# Reading the interface of a sulfurtransferase minibinder

A phenylalanine ring, set in a helix beside a glutamine, is the landmark of this site on a sulfurtransferase. Nearby lie a short loop and another helix bearing arginine, proline, lysine and tyrosine. The binder is a helical protein of 68 residues.

Target sequence: MSKSITIEGREIPLDKEGYLRNLDDWSPAVAEYMATSEDIDLTEAHWEVLRLLQDFYRQFELSPAMRPLVKYVGQQLGADKGRSIYLMQLFPPSPARVASKIAGLPKPTNCL

Starting binder: SQEQIEKDIEALKDMNNNEKAQFIAVIVMYYFQKEPEAGKRLYRRLLRMYGKNPALAKVFRKLKKYMQ

The predicted pose of the binder on its target:
């Protein structure tokens, strides 16, 4: 039985772990649903990180692990935001995994 | 800066292949966009260090477009 959610009257399929099956189904409303399921209230600080992840994925087809993510955020948004604790505050308990899910990207591949 | 580039290259040495691919993409793309000649030198240097690693071949192919 496939898993799905209804967003603005549209059925959007998810995998069993709650990730989007079709990345083109992503919208800001989908991101809000994903964030709420993770007990996160999205702010402008969250949105700017999510957009960076989407940009990175579009170019490399990779969902970055924590260390590359921290580096990328620091380069693009400033050294004060390129810190593990900053990202942990935004996307607990696992910033790379949680941010990728909310951004509508595949689960990071470093899990075995 | 060149000092930061050396720190980034050193950081790669203790990463697994997935992290290496992602980190290489992050640092090389940044320098191609901000300091293109430094980006080209960094790409060539990393290709010399890791170019025979098949796990990293795709990221080098994706970055090659910035060498134009």
């Amino acid at each position: 039985m496939s898993k799905s959610i209804t967003i603005e009257g549209r059925e959007i399929p998810l995998d069993k772990e709650g990730y989007l099956r079709n990345l083109d189904d992503w919208s800001p409303a989908v991101a809000e649903y994903m964030a709420t399921s993770e007990d996160i209230d999205l702010t402008e600080a969250h949105w700017e990180v999510l957009r960076l992840l989407q940009d990175f994925y579009r170019q490399f087809e990779l969902s970055p692990a924590m260390r590359p993510l921290v580096k990328y955020v620091g380069q693009q948004l400033g050294a004060d935001k390129g810190r593990s604790i900053y990202l942990m505050q935004l996307f607990p308990p696992s910033p790379a995994r949680v941010a990728s899910k909310i951004a509508g990207l595949p689960k990071p591949t470093n899990c075995l | 800066s060149q000092e930061q580039i050396e720190k980034d290259i050193e950081a790669l040495k203790d990463m697994n292949n997935n992290e290496k691919a992602q980190f290489i993409a992050v640092i090389v793309m940044y320098y191609f966009q901000k300091e293109p000649e430094a980006g080209k030198r960094l790409y060539r240097r990393l290709l010399r260090m890791y170019g025979k690693n098949p796990a990293l071949a795709k990221v080098f192919r994706k970055l090659k477009k910035y060498m134009q």

Nothing here is measured: the structures are computed, and each outcome reflects how a model judges the predicted interface.

At the start, the binder's helix 2 lies across target F56, F60, P68, K71 and Y72. Its helix 4 meets target Q59, F60 and E61, while D8 and D14 in helix 1 form salt bridges with target K71 and R67, respectively. Mutations always refer to the binder. Each trial is made from, and compared with, the best design so far, called the reference.

## Helix 2 and its neighbours

Trial 1. What does F23H/A25L do in helix 2?

Result: The variant ranks lower and is set aside. Binder F23 rests against target P68 and K71, but the more polar histidine keeps only K71. Binder A25 touches target F56 and F60, whereas leucine reaches only F60. The larger side chain may hold the helix away from the rings, though either mutation could be responsible.

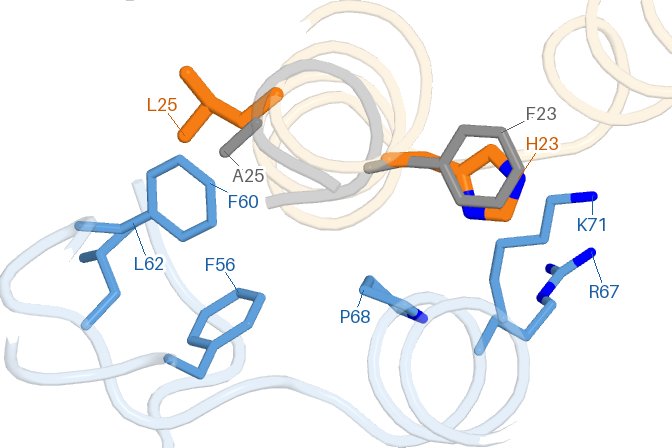
F23H/A25L near target F56, F60, P68 and K71, with old side chains gray, new ones orange and target residues blue. These views use one predicted model apiece and draw its polar contacts as dashes; only those that persist from model to model count as bonds in the text.

Trial 2. How does N16Y/V26N/K58L fare, spanning a loop and helices 2 and 4?

Result: It scores far below the reference, and the model cannot place the binder with confidence. In the reference, N16 only grazes target N110, K58 pairs with target E61, and V26 nestles among target F56, K71 and Y72. A polar amide in that largely nonpolar niche is a plausible cause, but the lost positive charge may also matter.

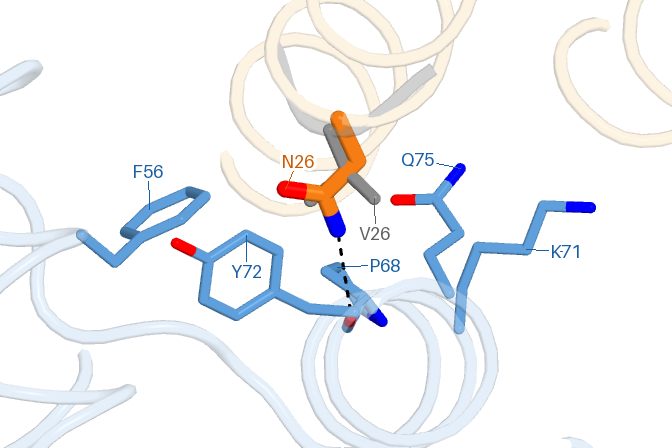
V26N with target F56, P68, K71, Y72 and Q75.

Trial 3. What follows from Q22R/Y30K/Y66M, in helices 2 and 4?

Result: The combination is predicted to be very damaging, and the binder adopts another pose. Binder Q22 gives up target L62, P64, P68 and a hydrogen bond to the A65 backbone; its replacement merely brushes target E61. Position 30 leaves target Q75, and position 66 moves from target Q59 to P68, K71 and Y72. Added positive charge may suit this partly basic site poorly.

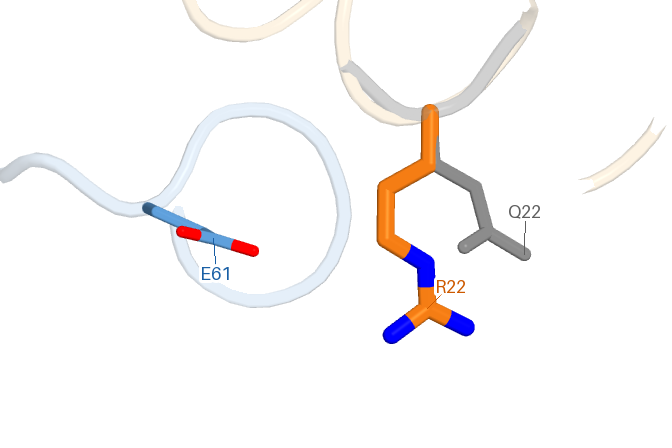
Q22R near target E61, with the old binder laid onto the new pose.

Trial 4. How does Y30Q/K62N/Y66L compare, at the same two helices?

Result: It ranks much lower. Binder Q30 stays against target Q75 and adds a hydrogen bond to it. However, binder N62 has little of the lysine's contact with target F60, and L66 trades the hydrogen bond to target Q59 for contact with F60. The new polar bond evidently cannot offset the other changes, which include removing two aromatic rings.

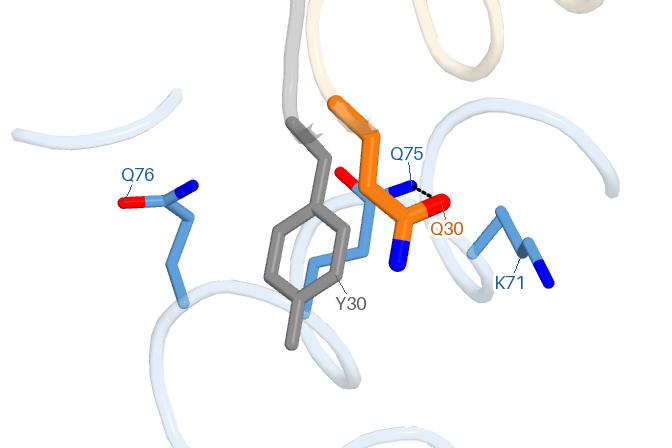
Y30Q beside target K71, Q75 and Q76.

Trial 5. What is the effect of V26I/Y30F in helix 2?

Result: The pair is predicted to be tolerated, with no gain, so the reference stays. Binder I26 keeps target F56 and Y72 and exchanges K71 for P68. Binder F30 lies against target Q75 as the tyrosine does. This suggests that position 26 has room for another carbon and that the hydroxyl at 30 is dispensable.

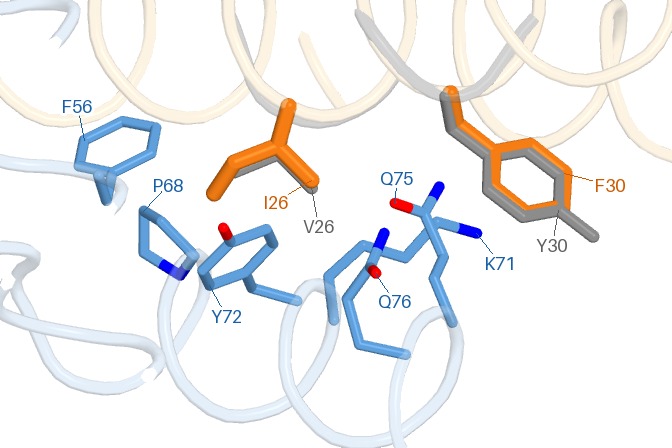
V26I/Y30F with target F56, P68, K71, Y72, Q75 and Q76.

Trial 6. What happens with F23L/K62L, in helices 2 and 4?

Result: The variant scores level with the reference and is not adopted. Binder L23 retains target P68 and K71, and binder L62 retains target F60. Nonpolar surface seems sufficient at both positions, with no need for a ring at 23 or a charge at 62.

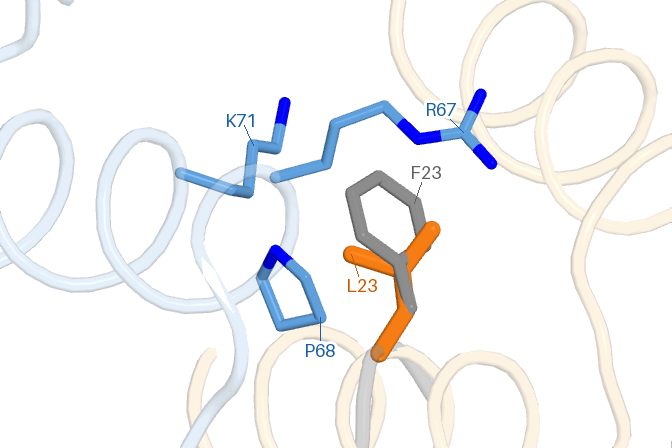
F23L next to target R67, P68 and K71.

Trial 7. What comes of M15A/N16D/A25E, in helix 2 and the loop before it?

Result: This design is predicted to bind far worse. Alanine at 15 nearly loses the methionine's contact with target R67, and binder D16 has no lasting partner. Binder E25 keeps target F60 but loses F56, while binder M29 comes away from target F60 and Y72. A carboxylate beside aromatic faces is probably costly, though its share is not isolated.

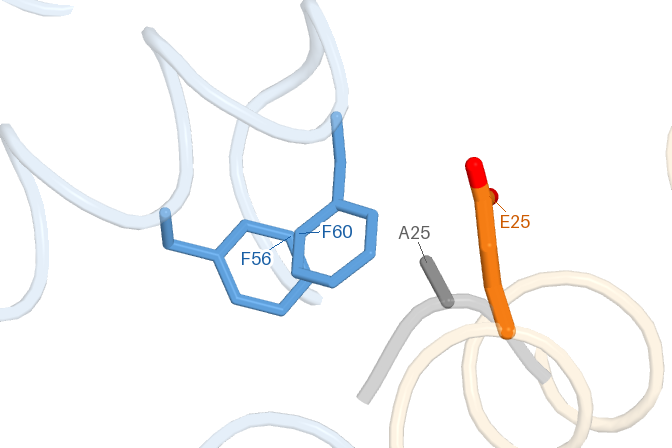
A25E beside target F56 and F60.

## The F56 and F60 patch and its edges

Trial 8. Where does Q22A/K62A, in helices 2 and 4, leave the design?

Result: It scores above the reference and replaces it. Binder A22 gives up target L62 and the hydrogen bond to the A65 backbone, keeps P64 and P68, and gains F56. Binder A62 still touches target F60, and binder N18 now meets target T109. Short side chains may let the helices settle closer, but the credit belongs to the pair.

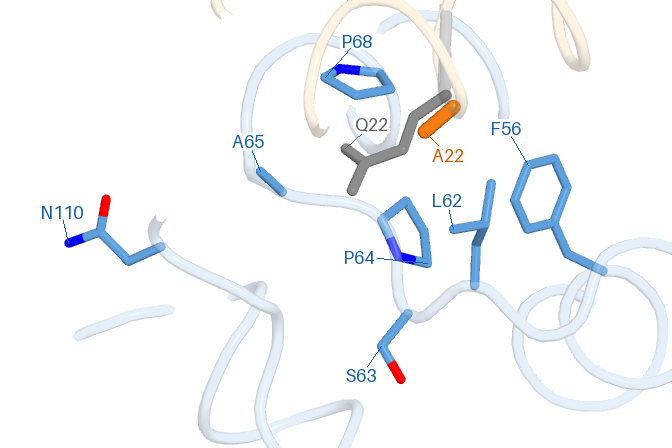
Q22A among target F56, L62, S63, P64, A65, P68 and N110.

Trial 9. What does A11E/Y66H bring to helices 1 and 4?

Result: The pair is predicted to be advantageous and is carried forward. Binder A11 scarcely reaches target R67, whereas glutamate lies along it, putting negative charge near a basic group. Binder Y66 hydrogen-bonds to target Q59; histidine bonds to that residue's backbone and also rests against Q59 and F60. Either change could supply the gain.

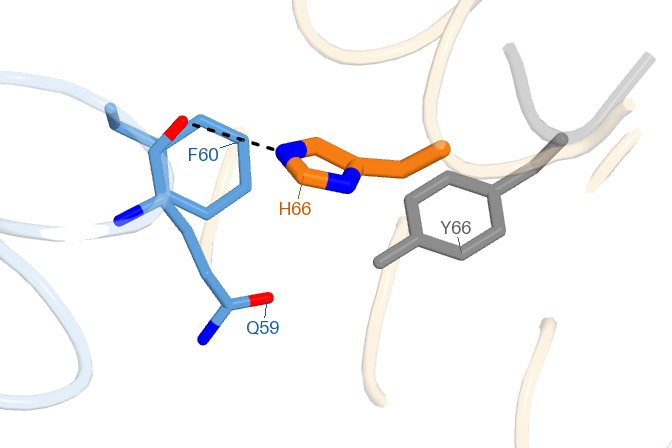
Y66H at target Q59 and F60, with the old binder laid onto the new pose.

Trial 10. How does helix 2 respond to A22Q/F23Y?

Result: The variant ranks lower and is dropped. Binder Q22 regains target L62 and hydrogen-bonds to the backbone of target S63 and A65, but loses F56. Binder Y23 adds target R67 to the phenylalanine's contacts, and binder E11 forms a salt bridge with R67. The extra polar contacts may be worth less than a close fit at 22.

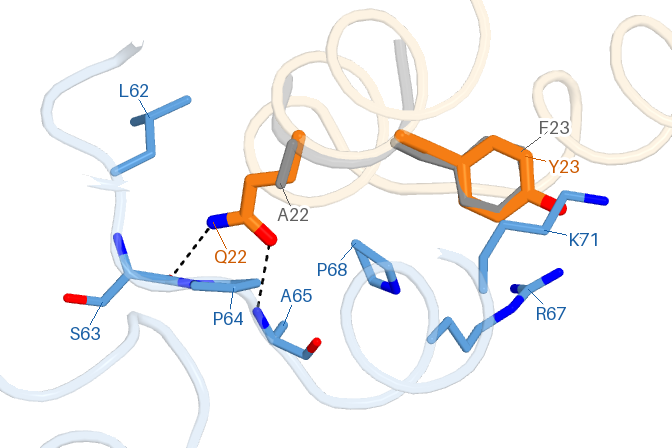
A22Q/F23Y along target L62, S63, P64, A65, R67, P68 and K71.

Trial 11. What does A62D/L63Y do in helix 4?

Result: It is predicted to be severely damaging. Both original residues touch target F60. Binder Y63 still does, but D62 makes no persistent contact, and binder H66 loses target Q59 and F60 altogether. A charge beside the ring, extra bulk at 63, or both may push this end of the helix away.

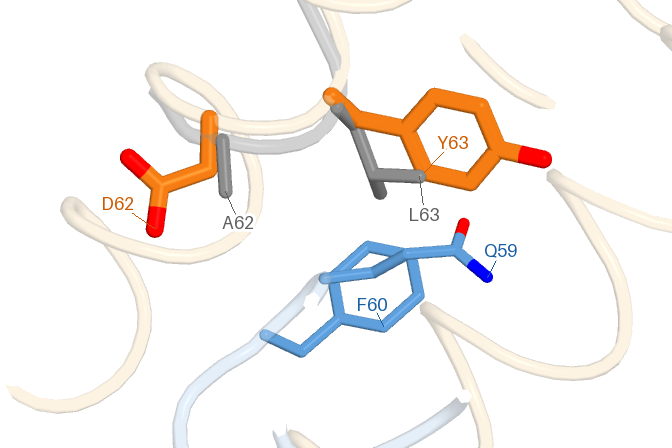
A62D/L63Y near target Q59 and F60.

## From the R67 helix to Q59

Trial 12. How does F23Y/Y30F perform in helix 2?

Result: It ranks about the same, leaving the reference in place. Binder Y23 again adds target R67 to P68 and K71, and binder F30 keeps target Q75. Since tyrosine at 23 appears acceptable here, the decline in trial 10 more likely comes from A22Q.

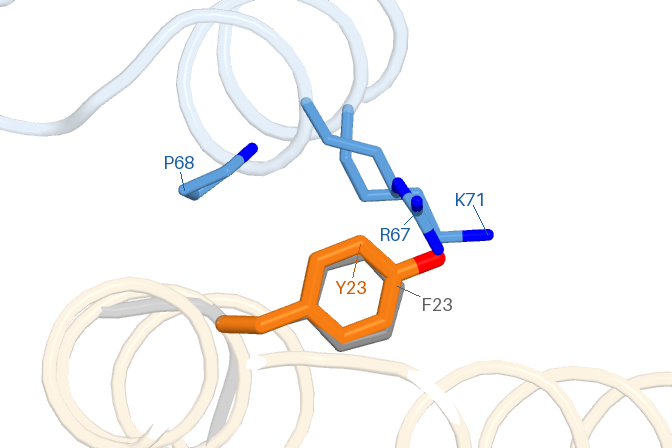
F23Y against target R67, P68 and K71.

Trial 13. What is the outcome of E19R/Y30A, at opposite ends of helix 2?

Result: The design scores far below the reference. Binder E19 lightly touches target A65, R67 and P68; arginine settles against A65 and brings positive charge near R67. Binder A30 still contacts target Q75, but offers much less surface than a ring. Both changes are plausible liabilities, and new contacts from binder E11 and K58 do not compensate.

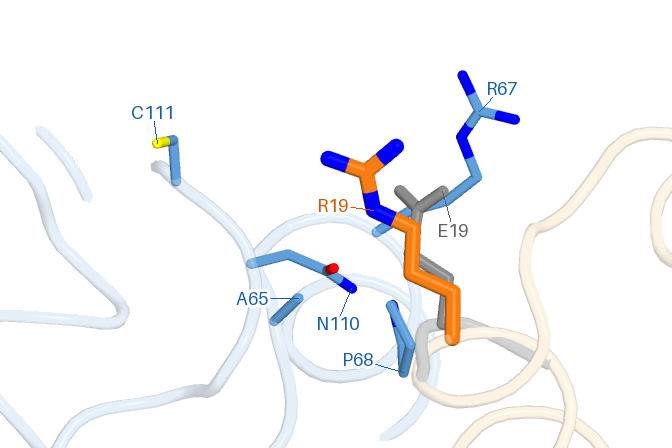
E19R near target A65, R67, P68, N110 and C111.

Trial 14. What about N18T/E19Q/V26D, all in helix 2?

Result: It ranks far lower, with no reliable placement on the target. Binder N18 and E19 make only glancing contacts in the reference, while V26 sits among target F56, K71 and Y72. Burying an aspartate there is the likeliest problem. Both asparagine and aspartate at 26 accompany a lost pose, whereas isoleucine is tolerated.

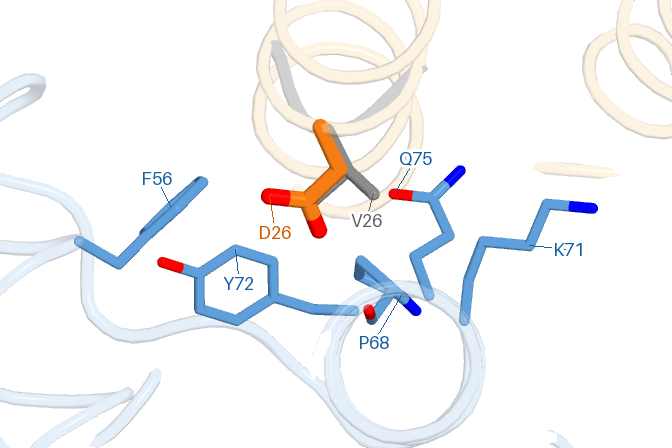
V26D with target F56, P68, K71, Y72 and Q75, the variant laid onto the earlier design's pose.

Trial 15. How does M29K/L63I/H66Y fare across helices 2 and 4?

Result: It is predicted to bind better and becomes the reference. Binder K29 keeps the methionine's contact with target F60, adds Y72, and hydrogen-bonds to target Q59 and Y72. Lysine plausibly suits this spot because its carbon chain can cover rings while its tip reaches polar groups. Binder I63 retains F60, and Y66 stays against Q59 and F60 without the histidine's backbone bond. Binder Q33 also gains a hydrogen bond to target Q76. No mutation is tested separately.

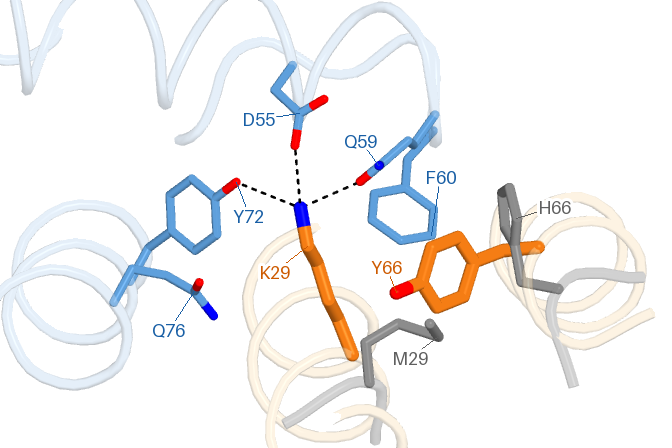
M29K/H66Y with target D55, Q59, F60, Y72 and Q76.

## Contacts around R67, F60 and K71

Trial 16. What results from D14S/F23Y, in helices 1 and 2?

Result: The variant scores below the reference. Serine at 14 reduces the salt bridge with target R67 to a hydrogen bond. Binder Y23 and E19 both engage R67, but binder Q33 loses target Q76 and binder A62 loses target F60. Given trial 12, the missing aspartate is the stronger suspect.

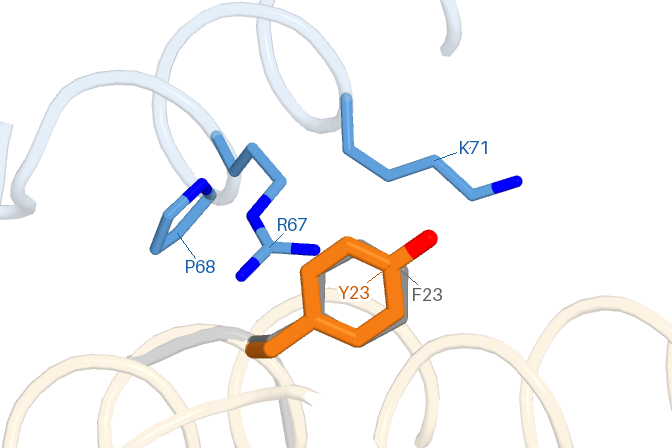
F23Y beside target R67, P68 and K71.

Trial 17. What does K13D/D14S do in helix 1?

Result: It is predicted to bind worse and is not kept. Neither lysine nor aspartate at 13 holds a contact with the target, and binder S14 again offers target R67 a hydrogen bond in place of a salt bridge. Moving the acid back one position apparently cannot replace a well-aimed charge.

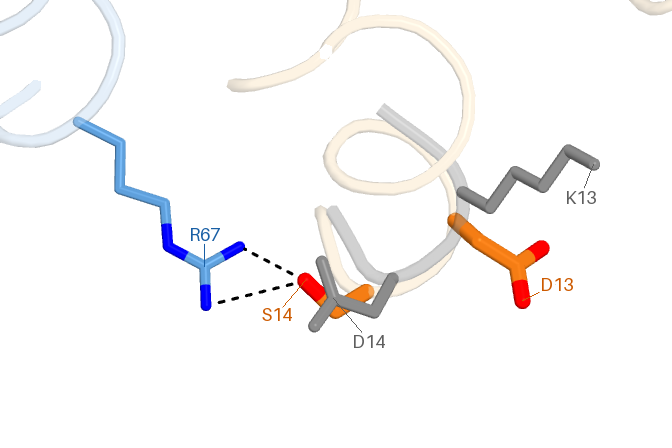
K13D/D14S near target R67.

Trial 18. How does A25L/K29Y/I63Y compare, in helices 2 and 4?

Result: It falls far below the reference. Binder L25 loses target F56, as in trial 1. Binder Y29 only skims target Q59, giving up the lysine's hydrogen bonds and ring contacts. Binder Y63 keeps target F60, but binder A62 loses it. Together, the larger side chains probably crowd this patch.

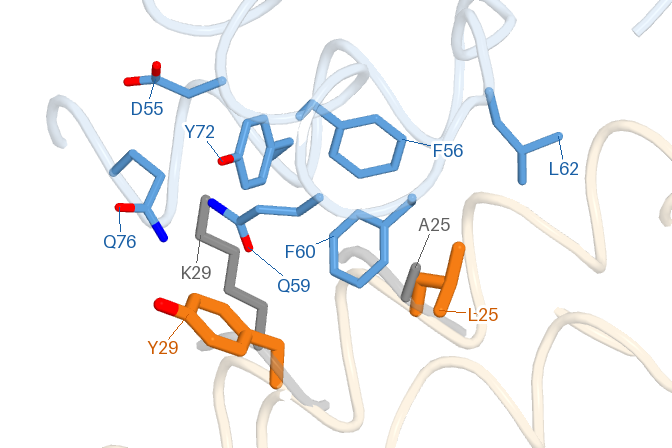
A25L/K29Y with target D55, F56, Q59, F60, L62, Y72 and Q76.

Trial 19. What is the effect of M15A/I27V, in the loop and helix 2?

Result: The pair is predicted to be strongly damaging. Binder V27 keeps the isoleucine's contact with target K71. Binder A15 hardly reaches target R67, and binder D14 loses its salt bridge there, although E19 gains one. Methionine may help position the arginine, consistent with trial 7, but I27V could also contribute.

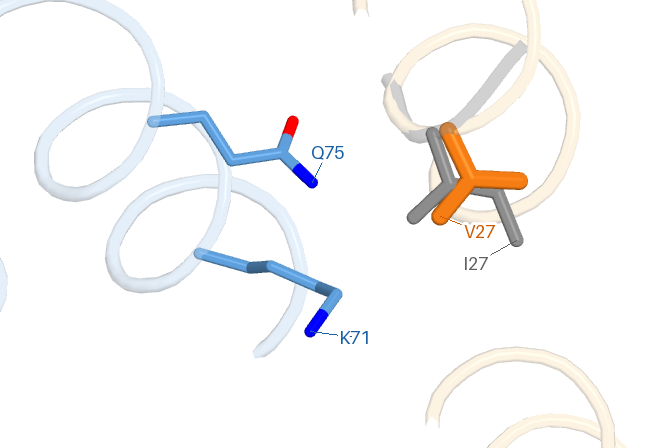
I27V near target K71 and Q75.

## What the target asks of a binder

The best design is that of trial 15. It carries A11E/Q22A/M29K/K62A/L63I, with position 66 back at tyrosine. It ranks far above the start, and its predicted interface is confident.

Final binder: SQEQIEKDIEELKDMNNNEKAAFIAVIVKYYFQKEPEAGKRLYRRLLRMYGKNPALAKVFRAIKKYMQ

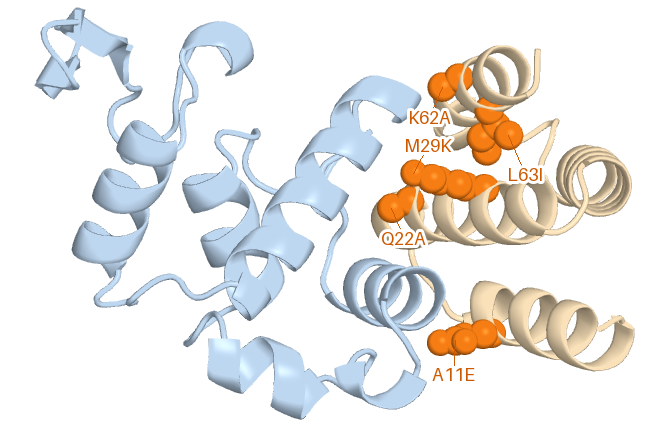
The final complex, with the target pale blue, the binder pale orange and side chains that differ from the start as orange spheres.

These preferences are inferred from combined mutations. Against target F56, F60, P68 and Y72, the predictions favor compact nonpolar side chains: alanine at binder positions 22 and 25, and valine or isoleucine at 26. Around F60, they favor alanine at 62, leucine or isoleucine at 63, and tyrosine or histidine at 66. Lysine at 29 links that patch to target Q59 and Y72.

Along the target's R67 helix, the predictions favor keeping binder D14 and M15 at R67, with E11 nearby. Position 23 accepts phenylalanine, leucine or tyrosine, while 30 does best with an aromatic ring against target Q75. Binder D8 and I27 both meet target K71 in the final design, though their individual worth is untested.

The predictions disfavor asparagine or aspartate at 26 and 62, leucine or glutamate at 25, tyrosine at 63, and removing the ring at 30. Extra hydrogen bonds or salt bridges are not expected to rescue a design that loses its close nonpolar fit.